Mutations at the interface of an antibody Fv with gamma-glutamylcyclotransferase

A leucine in a surface loop, flanked by an aspartate and a tyrosine, marked the site on the target, a gamma-glutamylcyclotransferase from Erysipelotrichaceae. All structures and binding outcomes described here were predicted computationally, and none was measured.

Target sequence: MKNIFVYGTLLEGCRNYDLYLKGHVHQVTPALVKGTLYSLKMRDYPALLPGDEFIHGEIMEVDDEVIPAIDRLESYMPGNLYNEYNKEDAQIYDTDRNPLCVLPVYFYNIAHPGQRDLPEVRILSNDYRQWLSAQKKE

Starting Fv: VH: QVQLQQSGTELMRPGASVKISCKAFGYDFDDYLINWMKQRPGQGLDWIGYIFPLLDTITNNRKFKGKATLTVDRSSSTAYMELSSLTSEDSAVYYCARRDVSDTYFDYWGQGTLVTVSA VL: DIVLTQSPTYLAVSLGQRATISCRASESVFEFAYYTLHWYQQKPGQPPKLLIYRADYLESGIPARFSGSGSRTDFTLTINPVETDDVATYYCQQEVNYKSTFGSGTKLEIK

Backbone model:
Amino acid sequence: MKNIFVYGTLLEGCRNYDLYLKGHVHQVTPALVKGTLYSLKMRDYPALLPGDEFIHGEIMEVDDEVIPAIDRLESYMPGNLYNEYNKEDAQIYDTDRNPLCVLPVYFYNIAHPGQRDLPEVRILSNDYRQWLSAQKKE
Amino acid sequence: QVQLQQSGTELMRPGASVKISCKAFGYDFDDYLINWMKQRPGQGLDWIGYIFPLLDTITNNRKFKGKATLTVDRSSSTAYMELSSLTSEDSAVYYCARRDVSDTYFDYWGQGTLVTVSA
Amino acid sequence: DIVLTQSPTYLAVSLGQRATISCRASESVFEFAYYTLHWYQQKPGQPPKLLIYRADYLESGIPARFSGSGSRTDFTLTINPVETDDVATYYCQQEVNYKSTFGSGTKLEIK
């Protein structure tokens, strides 16, 4: 089993949880990562860019077998120059903003030569799942 | 080019089982959900369920639980639906269709498989 | 389950006129930032063909005389002008919480 950090569509109640993670998650811990969180105008998922805001997410203990599937979802391939998201080690914080651990995190690749959907809509709550719930009420 | 090719017409007796195939061409089979629909003659469409080939994730319409069993063979890019304990109410055209994991619509459909159940 | 109610069941329209088909959902079909309501055309002996996705996006290769509109629970497919090739049955479809449902269909005829 391995720990992953998720902040977007892989959160429970979001589009990809049931397809990729349901039945494979053994523990969930609320946590934070530094960055700037956007919604992609032309797509149904968020973009995490570098930044100093504390972005809400979760540490999930998952079965090893889902890791390649998650990499595939994020269009990540080790050694590939032009992934849609880049998998980078990042400091993870507890909910009191204390350093907790280092985990790989998928950052949106705005430099990708095929990238046509630029981050324009800031998720001001820094919480993708909460932001989705607010969209549904509008 | 993307294509879903279904197995041919099935003439069945009540109480039997039938297995319908849906072979995928022209795309990465693991990147799409395979959905199944039922359409009785002159009637609308009922969603049966889907399977995600990459992880064998299945969701069934409760209406078809125990009736339809969904499987895949990733090595042959083929999805299967088995219908059990056939009755005349199972006489229909059955479609497979693909759905991108990020979307909620069906962009390519198989040609349909007619199943006729008669005494 | 979300019930999709289409009206009318049968629609007869003169060539060159506007056809309007309604789809009403029993609850909002909004999920993840989009309306998950889609439109299909089905001709006899053929599988359904996608026309409109996410309420108002035209699928590649579909003529511009097809358009979609609506929000939350009330959606419309418009065909303007109607041509002989448009004789078919039209279905709306939605997916919320990974479960799809279809409308009962609207049969379009030329009068």

Binder residues carry H: or L: for the heavy or light chain, target residues carry no prefix, and numbering is sequential along each chain. At the start, H:L33, H:Y50, H:F52 and H:V101 surrounded that leucine, L19, while H:D28 and H:D31 formed salt bridges with R72. The light chain's first complementarity-determining region (CDR-L1) lay against C14, R15, D44 and the helix bearing L132, Q135 and K136. Each mutant was made from the best design so far, termed the working design.

(1) The pair H:L55→F and L:E31→K greatly weakened predicted binding relative to the working design. H:L55 in CDR-H2 had rested against Y20 and A69, whereas L:E31 had only grazed R15. The mutant could not be placed reliably on the target. The larger ring may have crowded its neighbours, or the lysine may have been repelled by R15, but the two effects were not separated. Neither mutation was kept.

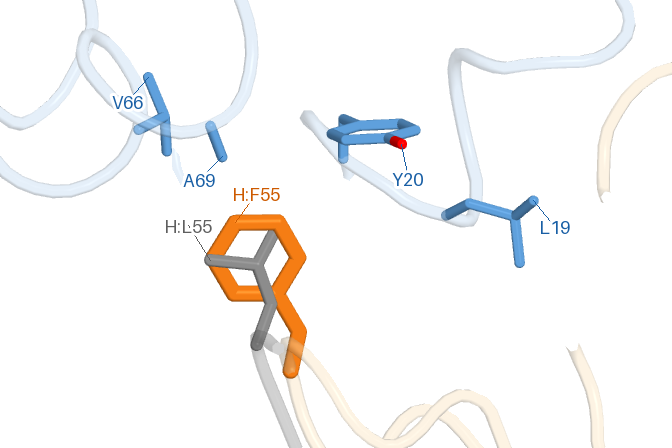
H:L55→F near L19, Y20, V66 and A69, with the old side chain gray, the new one orange and target residues blue. Only one of the repeated predictions is pictured each time, with dashes for its possible hydrogen bonds; some don't hold up in repeat predictions, and the text doesn't count them.

(2) Computationally, the mutant carrying L:F30→W, L:F32→W and L:Y34→M bound comparably to the working design. Within CDR-L1, L:W30 kept K136 but lost Q135, L:W32 exchanged D44 for T9, and L:M34 left D44 and only brushed R15. Elsewhere, H:D100 reached P78 and H:D103 gained a backbone hydrogen bond with R15, while the H:D28 bridge to R72 disappeared. Gains and losses apparently cancelled, and the mutant was set aside.

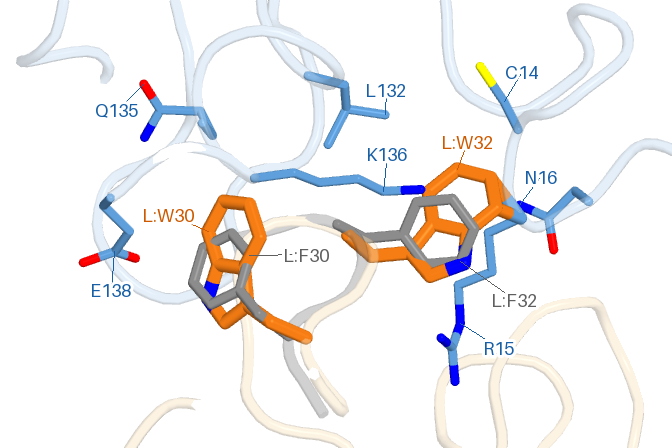
L:F32→W and L:F30→W among C14, R15, L132, Q135 and K136.

(3) What L:R54→H did to modelled binding was weaken it. This CDR-L2 arginine had made only glancing contact with M42, and no dependable complex emerged for the histidine. Histidine is shorter and mostly uncharged, which might matter, but so slight a contact did not explain the loss. The arginine stayed.

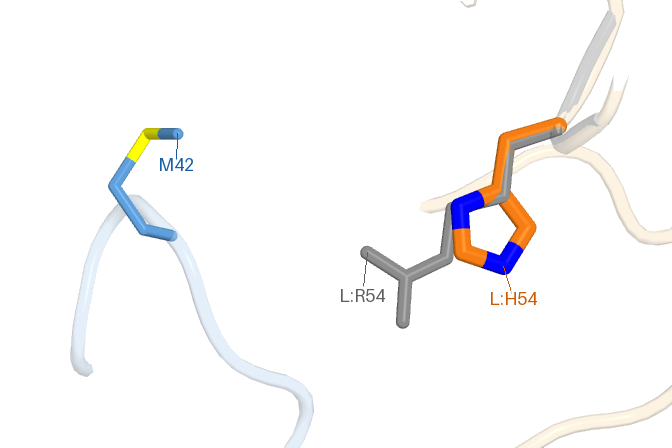
L:R54→H beside M42, with the mutant laid onto the earlier design's pose.

(4) With H:D30→Q and L:F32→K, the prediction was weaker binding than for the working design. H:D30 in CDR-H1 had scarcely reached R72, but L:F32 had nestled among C14, R15, D44 and L132. Replacing that ring with a positive charge beside R15 seemed the likelier cause, although the mutant's orientation was uncertain and neither mutation was tested alone. Both were discarded.

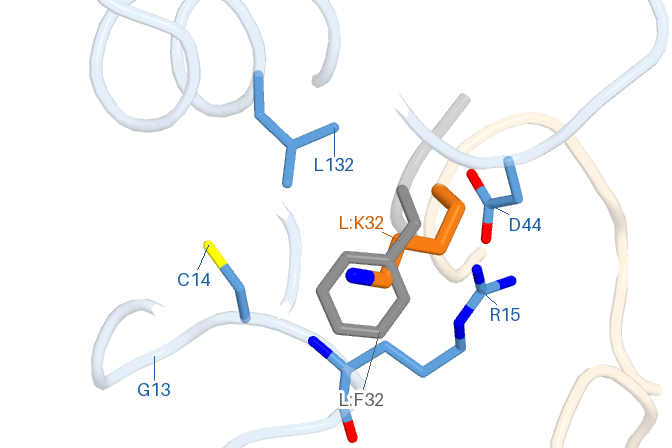
L:F32→K among G13, C14, R15, D44 and L132.

(5) In the calculations, the H:F52→I mutant bound far less favorably than the working design. The CDR-H2 phenylalanine had covered both L19 and Y20, and its replacement yielded no trustworthy arrangement. Isoleucine is also hydrophobic but is smaller and branches next to the backbone, suggesting that shape mattered here as well as hydrophobicity. The mutation was not retained.

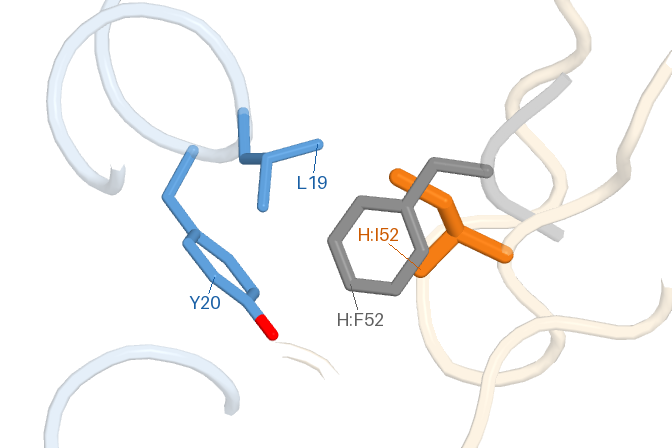
H:F52→I beside L19 and Y20.

(6) The expected effect of H:V101→W was to weaken binding. The valine in CDR-H3 had leaned on L19, while the tryptophan's contacts could not be assigned with confidence. A bulky indole may not have fitted among the side chains already gathered around L19, and the working design was left as it was.

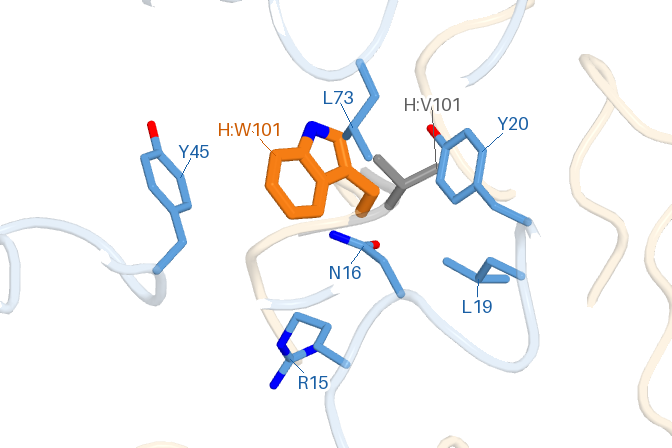
H:V101→W near R15, N16, L19, Y20, Y45 and L73.

(7) For H:L54→T, predicted binding was essentially unchanged from the working design. Threonine sat against A69 just as leucine had. This CDR-H2 position therefore appeared to tolerate a smaller, more polar side chain that still met the helix. The mutation was not carried forward.

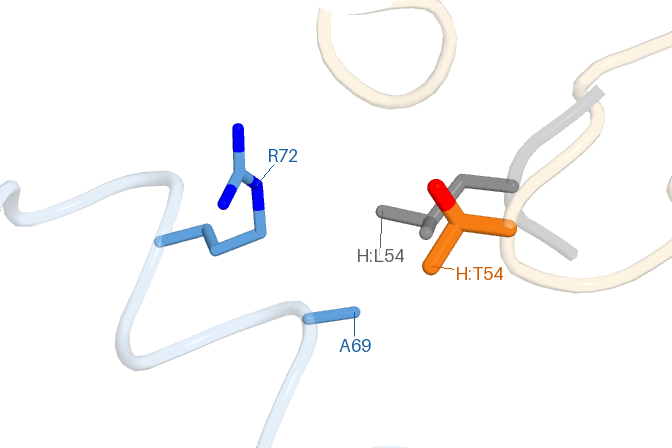
H:L54→T beside A69 and R72.

(8) As modelled, the H:V101→L mutant bound about as well as the working design. Valine's packing against L19 gave way to light contacts with N16, L19 and Y20, and H:R99 no longer lay near the similarly charged R15. Reduced repulsion may have offset looser packing. Leucine was not adopted.

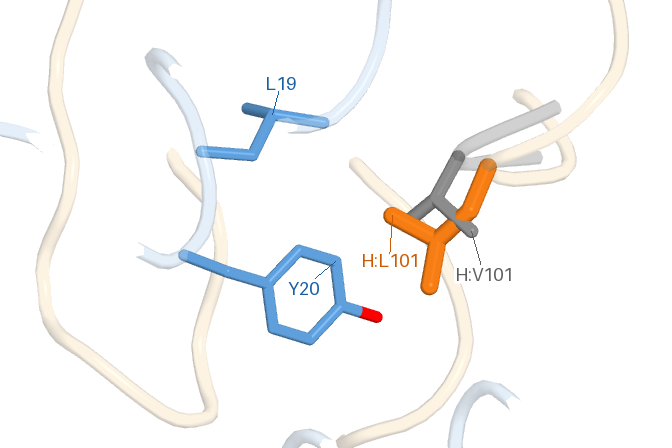
H:V101→L beside L19 and Y20.

(9) What H:D31→E, H:L33→I and H:T57→S did to computed binding was leave it much as it was. Each conservative replacement preserved its role: H:E31 bridged to R72, H:I33 touched L19, and H:S57 hydrogen-bonded to the L19 backbone. The binder shifted, bringing H:L55 against E65 and V66 and parting H:R99 from R15, but H:D28 lost its bridge to R72 and L:F32 lost C14. The exchange seemed even, and none of these mutations was kept.

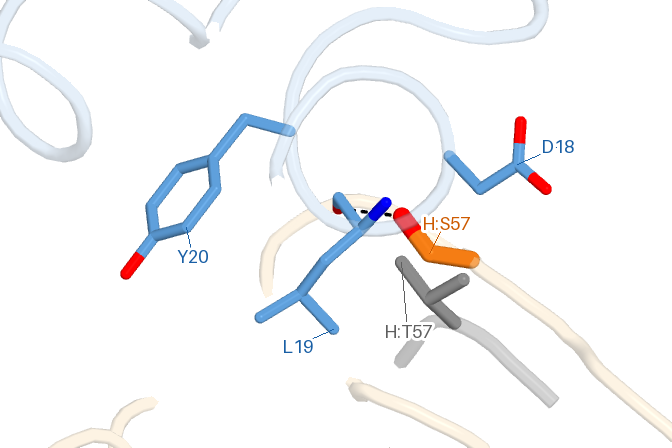
H:T57→S near D18, L19 and Y20.

(10) The pair L:N97→D and L:Y98→N improved predicted binding relative to the working design. In CDR-L3, neither L:N97 nor L:D97 touched the target steadily. L:Y98 had hydrogen-bonded to the R15 backbone and lain against D18, whereas L:N98 only skimmed them. These diminished contacts did not account for the gain, though an added negative charge might have suited the vicinity of R15. Both mutations entered the working design.

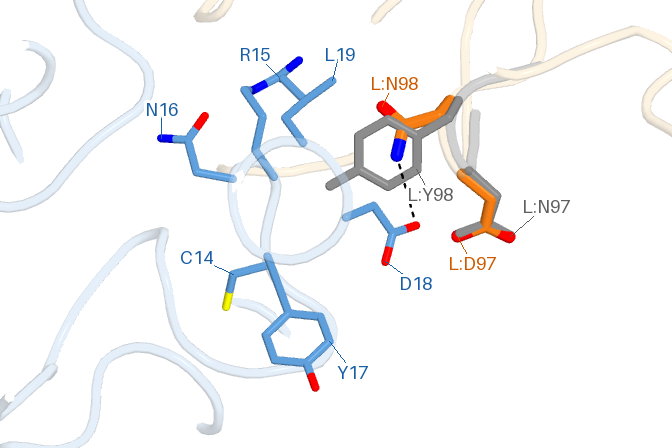
L:Y98→N and L:N97→D alongside the target segment from C14 to L19.

(11) Computationally, the L:Y34→V mutant bound more favorably than the working design. The CDR-L1 tyrosine had touched D44 and, by this stage, hydrogen-bonded to R15. Valine kept only the D44 contact, while the framework residue L:R72 gained a salt bridge with E138. The compact side chain may have let the light chain settle more comfortably, and the mutation was retained.

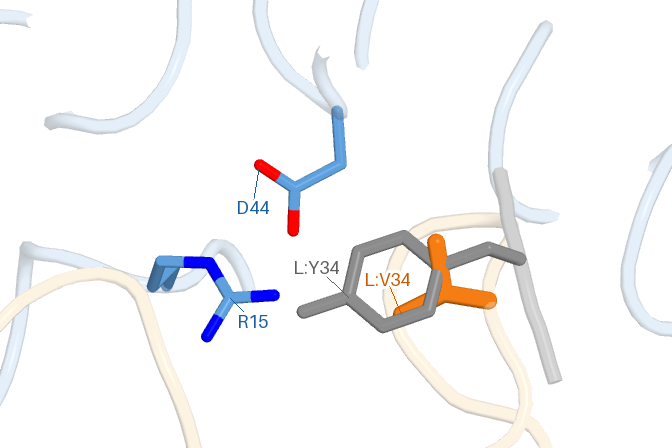
L:Y34→V beside R15 and D44.

(12) The joint effect of H:F52→L, H:L54→I and H:V101→P was to strengthen modelled binding. H:L52 still covered L19 and Y20, and H:I54 maintained contact with A69 and R72. H:P101 pressed against Y20, where valine had by now only brushed the loop. H:L55 gained V66, although the L:R72 bridge to E138 and a hydrogen bond from L:N98 to D18 were lost. Proline may have steadied CDR-H3, but no single mutation could be credited. All were carried forward.

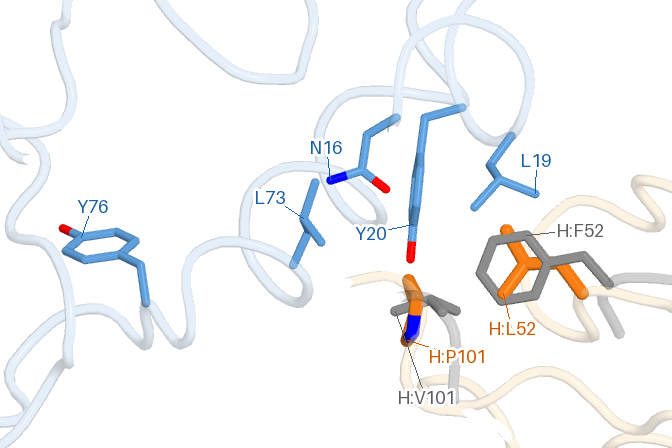
H:V101→P and H:F52→L near N16, L19, Y20, L73 and Y76.

(13) With L:E31→D and L:F32→Y, predicted binding stayed level with the working design. L:D31 traded a marginal contact with R15 for a salt bridge with K136. L:Y32 kept the phenylalanine's partners, added T9 and D44, and hydrogen-bonded to the R15 backbone, as L:N98 now did too. The cost of stripping water from polar groups may have absorbed these gains, and the mutant was not adopted.

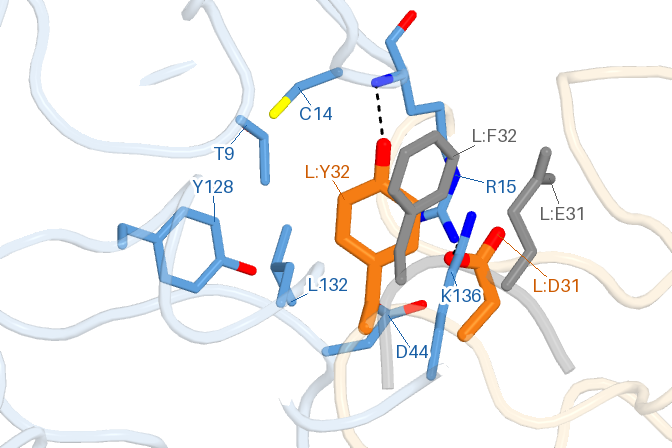
L:F32→Y and L:E31→D among T9, C14, R15, D44, L132 and K136.

(14) In the calculations, the mutant carrying H:D31→Y, H:L55→F and H:T57→I bound far less favorably than the working design, and its placement was unresolved. Tyrosine removed a charge that had paired with R72, isoleucine lacked the hydroxyl that probably bonded to the L19 backbone, and phenylalanine added bulk where leucine had met Y20, V66 and A69. The recurrence of H:L55→F in a large loss made it suspect without isolating it. The mutant was discarded.

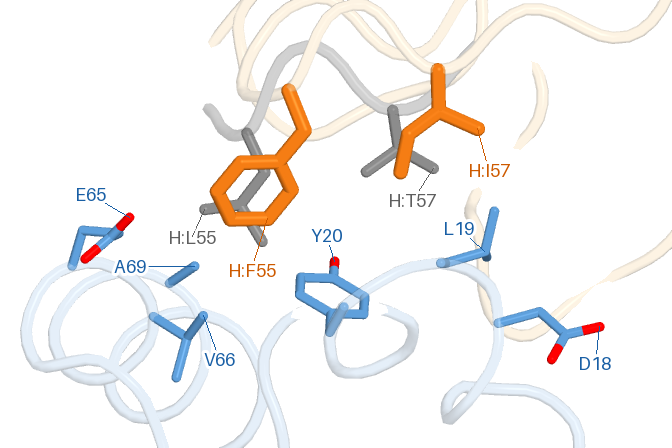
H:L55→F and H:T57→I near L19, Y20, E65, V66 and A69.

The best design overall was mutant 12, combining H:F52→L, H:L54→I, H:V101→P, L:Y34→V, L:N97→D and L:Y98→N. Its predicted binding was far better than that of the starting Fv, and its interface was modelled with moderate confidence.

Final Fv: VH: QVQLQQSGTELMRPGASVKISCKAFGYDFDDYLINWMKQRPGQGLDWIGYILPILDTITNNRKFKGKATLTVDRSSSTAYMELSSLTSEDSAVYYCARRDPSDTYFDYWGQGTLVTVSA VL: DIVLTQSPTYLAVSLGQRATISCRASESVFEFAVYTLHWYQQKPGQPPKLLIYRADYLESGIPARFSGSGSRTDFTLTINPVETDDVATYYCQQEVDNKSTFGSGTKLEIK

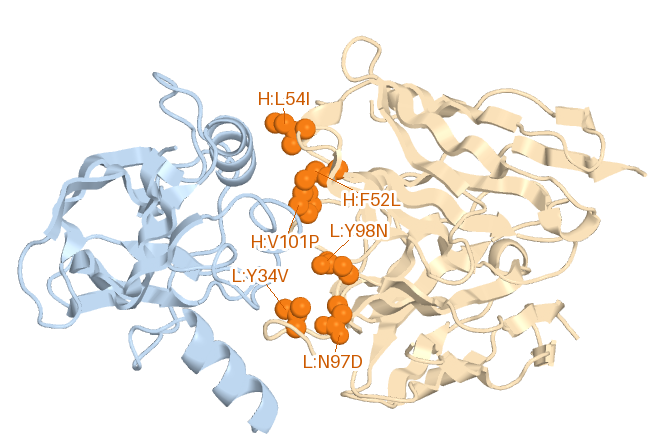
The final complex, with the target pale blue, the binder pale orange and side chains differing from the start as orange spheres.

Taken together, the predictions favored a close hydrophobic enclosure of L19 and Y20 by H:L33, H:Y50, H:L52, H:L55 and a compact H:P101, with threonine or serine at H:57 to meet the L19 backbone. Around this core, the favored design placed acidic H:D28 and H:D31 opposite R72, aromatic L:F30 against Q135 and K136, and aromatic L:F32 among C14, R15 and L132. Near D44 it had a small L:V34 and a basic L:R54, which in the final complex bridged to D44 and hydrogen-bonded to the M42 backbone. Position H:54 was comparatively tolerant. The predictions disfavored isoleucine at H:52, tryptophan at H:101 and histidine at L:54 and, on the less certain evidence of combined mutations, phenylalanine at H:55 and lysine at L:32.